Designing a nanobody against a CIP111-like protein

An arginine, with its long, positively charged side chain, sits in a loop of the target, a CIP111-like protein from the Pentapetalae group of flowering plants. The binder facing it is a nanobody of 117 residues. All structures and binding outcomes here are computed, and none has been checked by experiment.

The target sequence is MASRASVELHTLIYFRNQPIDTEARIVKIRSNGFIVFVPKYGIEGPVYLTTRAEKGSGEWRVDEQQQKIIKMDNNSLSYSVLQAVRIHMEVVERQPNRPKLQLTLIT

The starting nanobody sequence is QVQLQESGGGLVEAGGSLRLSCLGSGLTSGGFRRGWFRQAPGKEREFVASINPGIGDTNYADSVKGRFTISRDNAKNTVYLQMSSLKPEDTAVYYCAGGRGEDLDVWGQGTQVTVSS

Numbering runs sequentially along each chain, with no antibody scheme. At the start, the binder's CDR3 loop meets the target's Arg52 and Arg94, its CDR2 lies by the target's Lys71 and Leu77, and Arg33 of its CDR1 pairs with the target's Glu54. Each new design is made from the best design so far and compared with it.

How do D103T and D105A alter the interaction with the target? The predicted interaction is greatly diminished. The binder's Asp103 and Asp105 form salt bridges with the target's Arg52 and Arg94, respectively. With neutral residues in their place, the model finds no reliable pose, suggesting that at least one of these charges matters.

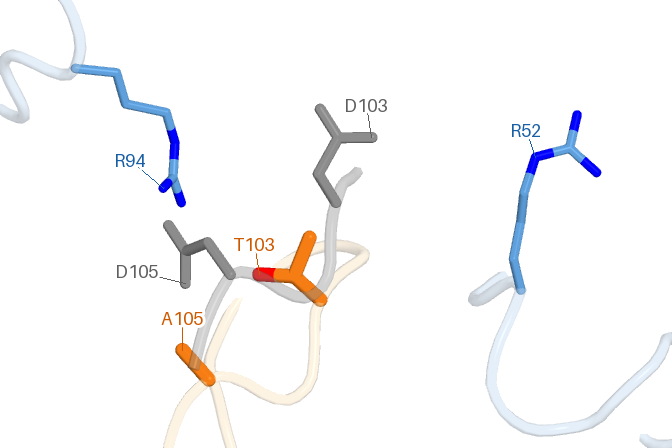
D103T and D105A beside the target's Arg52 and Arg94, with old side chains gray, new ones orange and target residues blue. The close-ups each come from a single predicted structure, whose polar contacts are dashed; the text goes by what most predictions agree on, which may be fewer bonds.

If G31R and N59D go into the binder, is the complex more or less stable? Far less stable, by prediction. The binder's Gly31 only grazes the target's Thr104 and Leu105, while its Asn59 hydrogen-bonds to the target's Glu54 and Lys71. The variant has no trustworthy pose, but an aspartate beside that glutamate could be repelled.

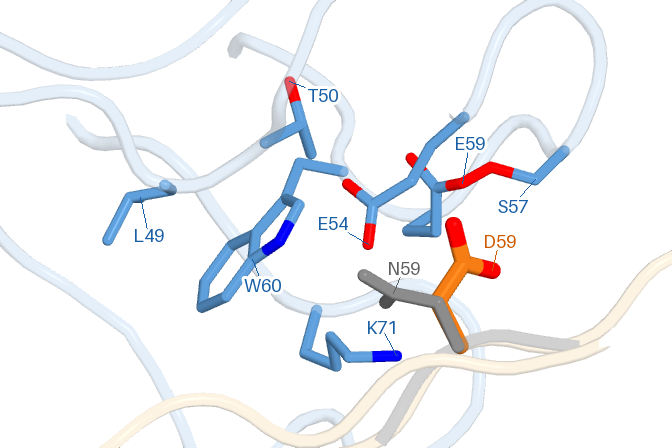
N59D laid onto the earlier design's pose, near the target's Glu54, Glu59 and Lys71.

Do D57V and E102S reduce binding? Yes, predicted binding falls sharply. The binder's Asp57 rests against the target's Leu77. Its Glu102 leans on the target's Tyr48 and holds Arg52 by both a salt bridge and a backbone hydrogen bond. Serine cannot supply that charge, though with two replacements and no dependable pose the cause is uncertain.

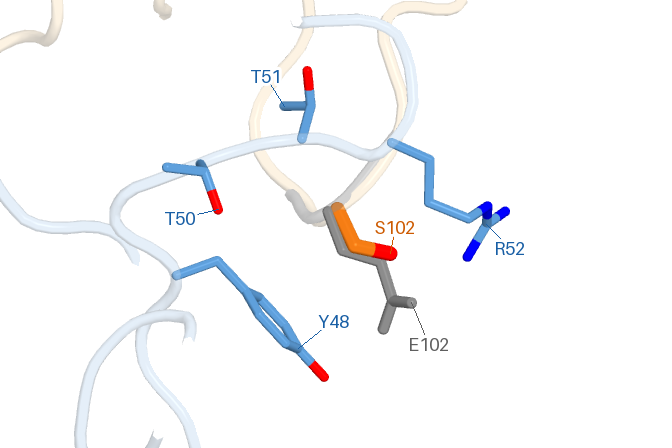
E102S near the target's Tyr48 and Arg52.

What do S50T and G101S do to the interaction? They leave the predicted interaction about the same. The binder's Thr50 keeps serine's hydrogen bond to the target's Glu54 and adds some packing, while its Ser101 loses glycine's backbone hydrogen bond to the target's Gln102. These may offset each other, and the starting design stays.

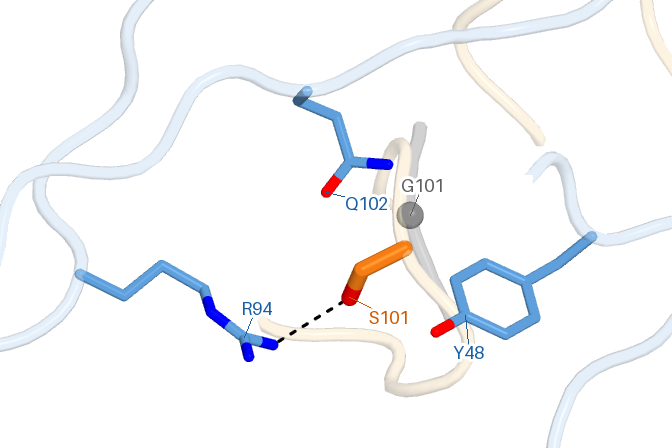
G101S near the target's Tyr48, Arg94 and Gln102.

Is the complex more or less stable with F32W and G54S? It is predicted to be more stable. In this model neither aromatic residue at binder position 32 touches the target steadily, and Ser54, like the glycine before it, just brushes the target's Ile106. Elsewhere, the binder's Lys65 gains a salt bridge to the target's Glu59, and its Arg100 gains hydrogen bonds to the target's His88 and Gln102. The benefit may be indirect, and both replacements are carried forward.

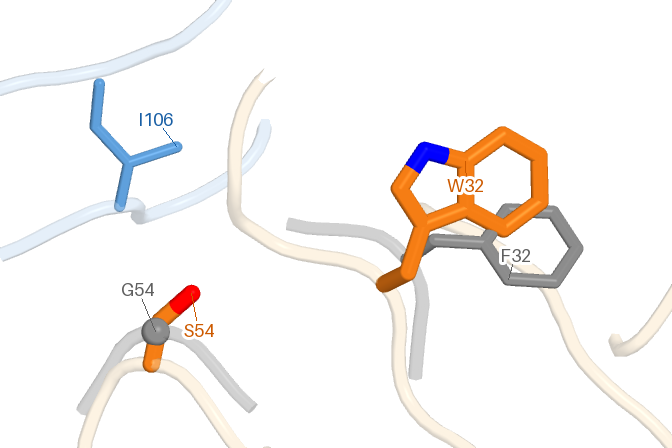
G54S and F32W, with the target's Ile106.

Does G31I reduce binding? No, it increases predicted binding. The glycine skims target residues 104 to 106, whereas isoleucine makes no lasting contact. The binder's Ile55 gains packing against the target's Thr107, but Arg100 loses its new hydrogen bonds, so the contacts do not clearly explain the gain. Ile31 joins the best design so far.

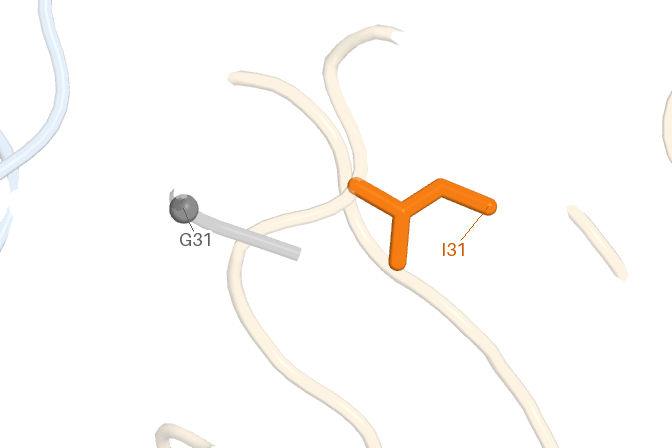
G31I with the old binder laid onto the new pose, and no target residue close enough to draw.

How do S50Q and E102N change the interaction? The modelled interaction is much weaker, and no pose is credible. Glutamine may be too long for the spot where the binder's Ser50 bonds to the target's Glu54, and asparagine lacks the charge that the binder's Glu102 offers the target's Arg52. Either could be responsible.

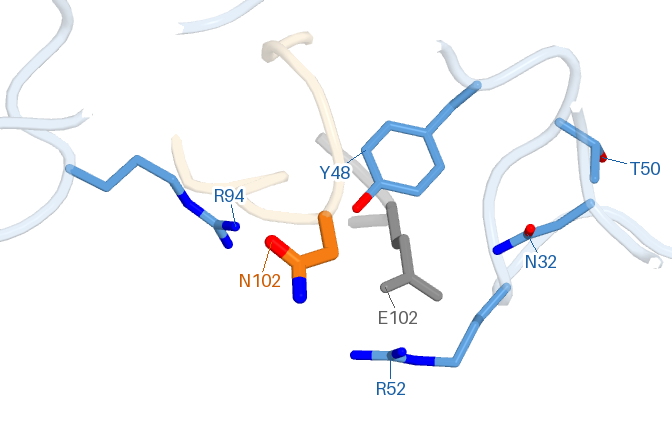
E102N laid onto the earlier design's pose, near the target's Tyr48, Arg52 and Arg94.

With N59D alone, is the complex more or less stable? Far less stable, the prediction says. The binder's Asn59 hydrogen-bonds to the target's Glu54. Aspartate gains a salt bridge with the target's Lys71, but loses that hydrogen bond and brings a negative charge close to the target's Glu54 and Glu59. Repulsion probably outweighs the new pairing, which could also account for the earlier result with G31R.

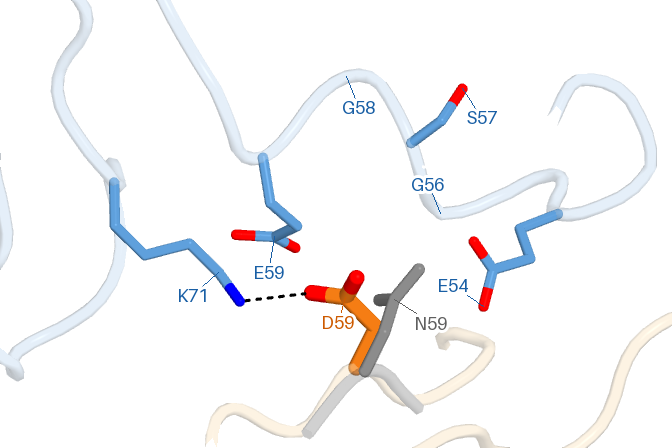
N59D among the target's Glu54, Glu59 and Lys71.

Do S54G and E102R reduce binding? Yes, computed binding drops steeply. The binder's Ser54 by now lies against the target's Ile106 and makes a backbone hydrogen bond to Thr107, and glycine keeps neither contact. The binder's Arg102 retains the backbone bond to the target's Arg52 but turns a salt bridge into a meeting of positive charges. That reversal is a likely cause, though it is not tested alone.

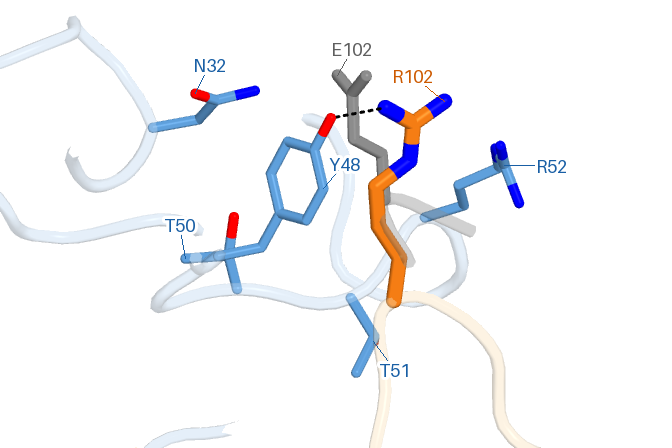
E102R near the target's Tyr48 and Arg52.

How does D57L alter the interaction? The predicted interaction is diminished. In the best design so far, the binder's Asp57 touches the target's Leu77 and forms a salt bridge with Lys71. Leucine gives up both, settling against the target's Trp60 and Lys71, and the binder's Ile55 loses touch with the target's Thr107. A bulkier side chain here may nudge CDR2 out of place.

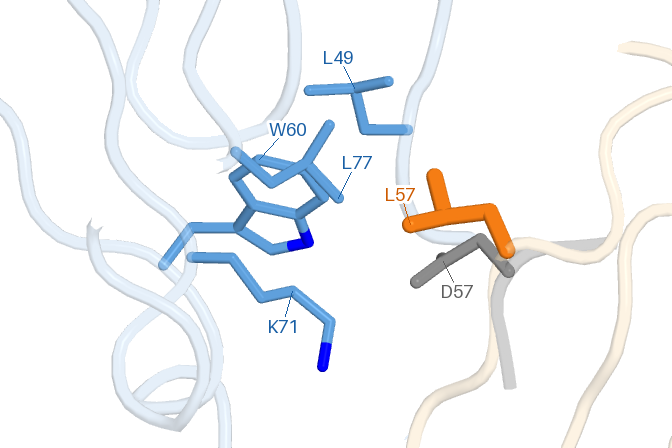
D57L near the target's Trp60, Lys71 and Leu77.

If I55V and T58K go in, is the complex more or less stable? Less stable, as modelled. The binder's Ile55 covers the target's Leu105, Ile106 and Thr107, but the shorter valine meets Leu77 instead. The binder's Lys58 loses threonine's backbone hydrogen bond to the target's Lys71, and its Asp103 loses a salt bridge to the target's Arg94. Either replacement could have loosened the fit.

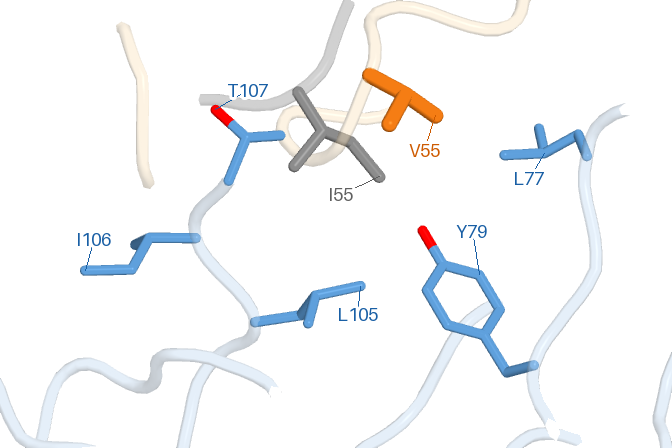
I55V near the target's Leu77, Leu105, Ile106 and Thr107.

Do G30S and E102S reduce binding? Yes, predicted binding is much lower. The binder's Ser30 loses glycine's backbone hydrogen bond to the target's Gln102. Its Ser102 still touches the target's Tyr48 and bonds to the backbone of Arg52, but the salt bridge is gone, as is the one from the binder's Asp103 to the target's Arg94. Backbone contact at position 102 may not be enough, although G30S could share the blame.

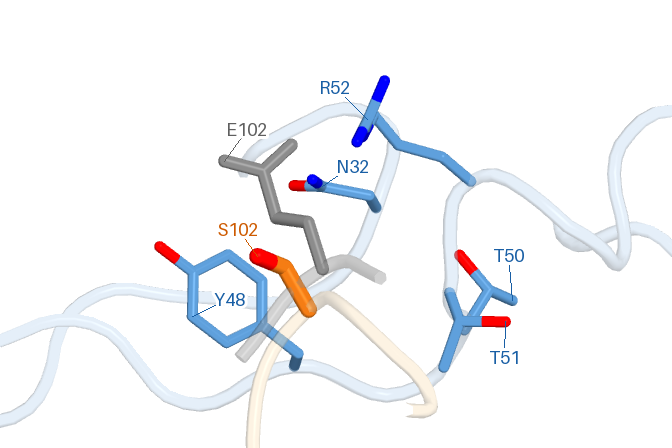
E102S beside the target's Tyr48, Thr51 and Arg52.

What effect do I55L and D57Y have on the interaction? They greatly weaken it in the prediction. The binder's Leu55 keeps the target's Leu105 and Thr107 but misses Ile106. Its Tyr57 trades the salt bridge with the target's Lys71 for a hydrogen bond to the Leu49 backbone, and presses against Trp60, Lys71 and Leu77. These added contacts bring no net benefit, perhaps because the ring is too bulky or the leucine fits poorly.

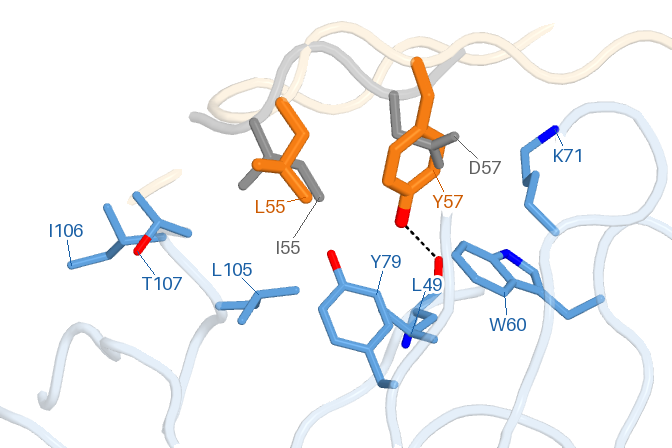
D57Y and I55L near the target's Leu49, Trp60, Lys71 and residues 105 to 107.

Is the complex more or less stable with S54A? It is predicted to be about equally stable. Alanine only brushes the target's Leu105 and Ile106, giving up serine's closer packing and backbone hydrogen bond to Thr107. Those contacts and the hydroxyl group therefore seem dispensable, though the best design so far keeps Ser54.

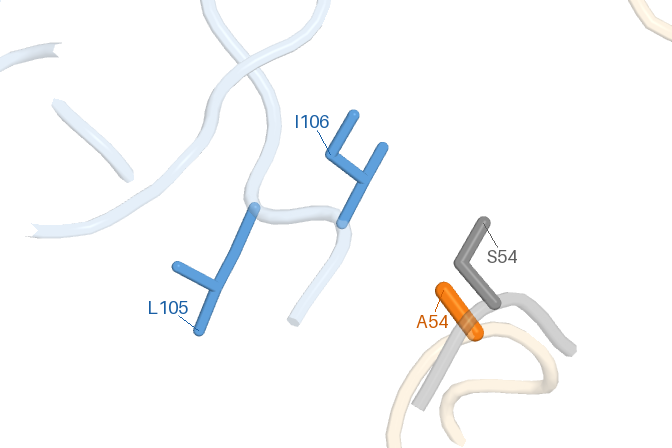
S54A beside the target's Leu105 and Ile106.

Do P53E and D57A reduce binding? No, they greatly increase predicted binding. Neither proline nor glutamate at binder position 53 makes steady contact, and Ala57 loses the salt bridge, only grazing the target's Lys71 and Leu77. Yet the binder's Arg33 gains a salt bridge to the target's Glu59, its Asn59 a hydrogen bond to the target's Ser57, and its Leu104 packing against the target's Ala53. A smaller residue at 57, or the removal of a rigid proline, may let the binder settle better. Neither is isolated, and both are carried forward.

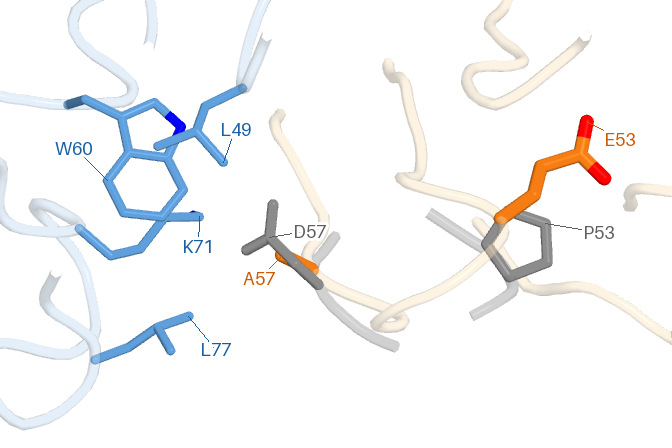
D57A and P53E, with the target's Leu49, Trp60, Lys71 and Leu77.

How does G30K alter the interaction? The predicted interaction is diminished. The backbone of the binder's Gly30 hydrogen-bonds to the target's Glu90 and Gln102. Lysine exchanges these bonds for a salt bridge with the target's Asp21, and the binder's Gly101 also loses its bond to the target's Gln102. Glycine probably permits a close backbone approach that a side chain disturbs.

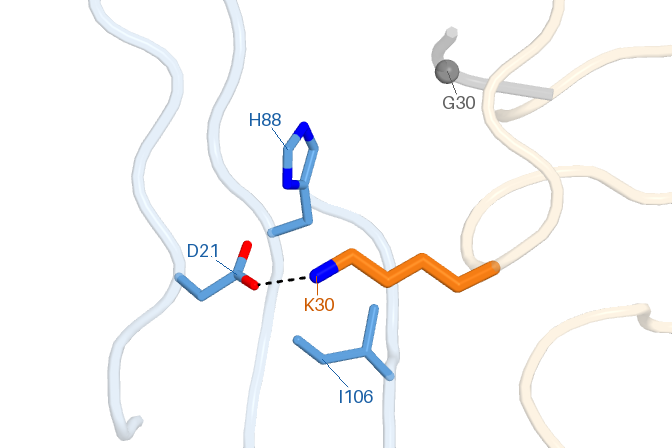
G30K with the old binder laid onto the new pose, near the target's Asp21, His88 and Ile106.

The best design overall carries G31I, F32W, P53E, G54S and D57A, and its predicted binding is far better than that of the start. In its confidently modelled interface, the binder's Trp32 now lies against target residues 48 to 51 and Thr104.

Its sequence is QVQLQESGGGLVEAGGSLRLSCLGSGLTSGIWRRGWFRQAPGKEREFVASINESIGATNYADSVKGRFTISRDNAKNTVYLQMSSLKPEDTAVYYCAGGRGEDLDVWGQGTQVTVSS

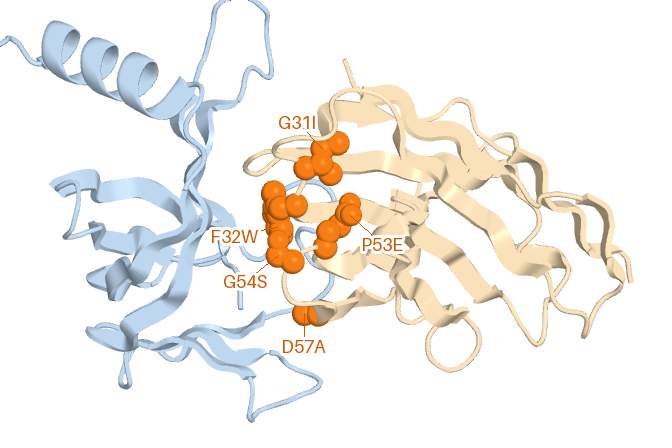
The final complex, with the target pale blue, the binder pale orange and side chains that differ from the start as orange spheres.

For this target, the predictions favor acidic residues at binder positions 102, 103 and 105, facing the target's Arg52 and Arg94. Every design that removes one fares far worse, though always with a second replacement present. Around the target's Glu54 and Glu59, they favor the binder's positive Arg33, a small hydroxyl side chain at 50 and a neutral Asn59, where a negative charge should be avoided.

They also favor keeping the binder's Ile55 against target residues 105 to 107, and its Gly30 for backbone bonds to the target's Glu90 and Gln102. Ile31 helps without steady contact, Trp32 and Glu53 each arrive as half of a favorable pair, and position 54 accepts serine or alanine. At binder position 57, the best design has a small alanine, and bulky side chains look best avoided. A new salt bridge is no sure gain here, since both Asp59 and Lys30 form one and still lower predicted binding.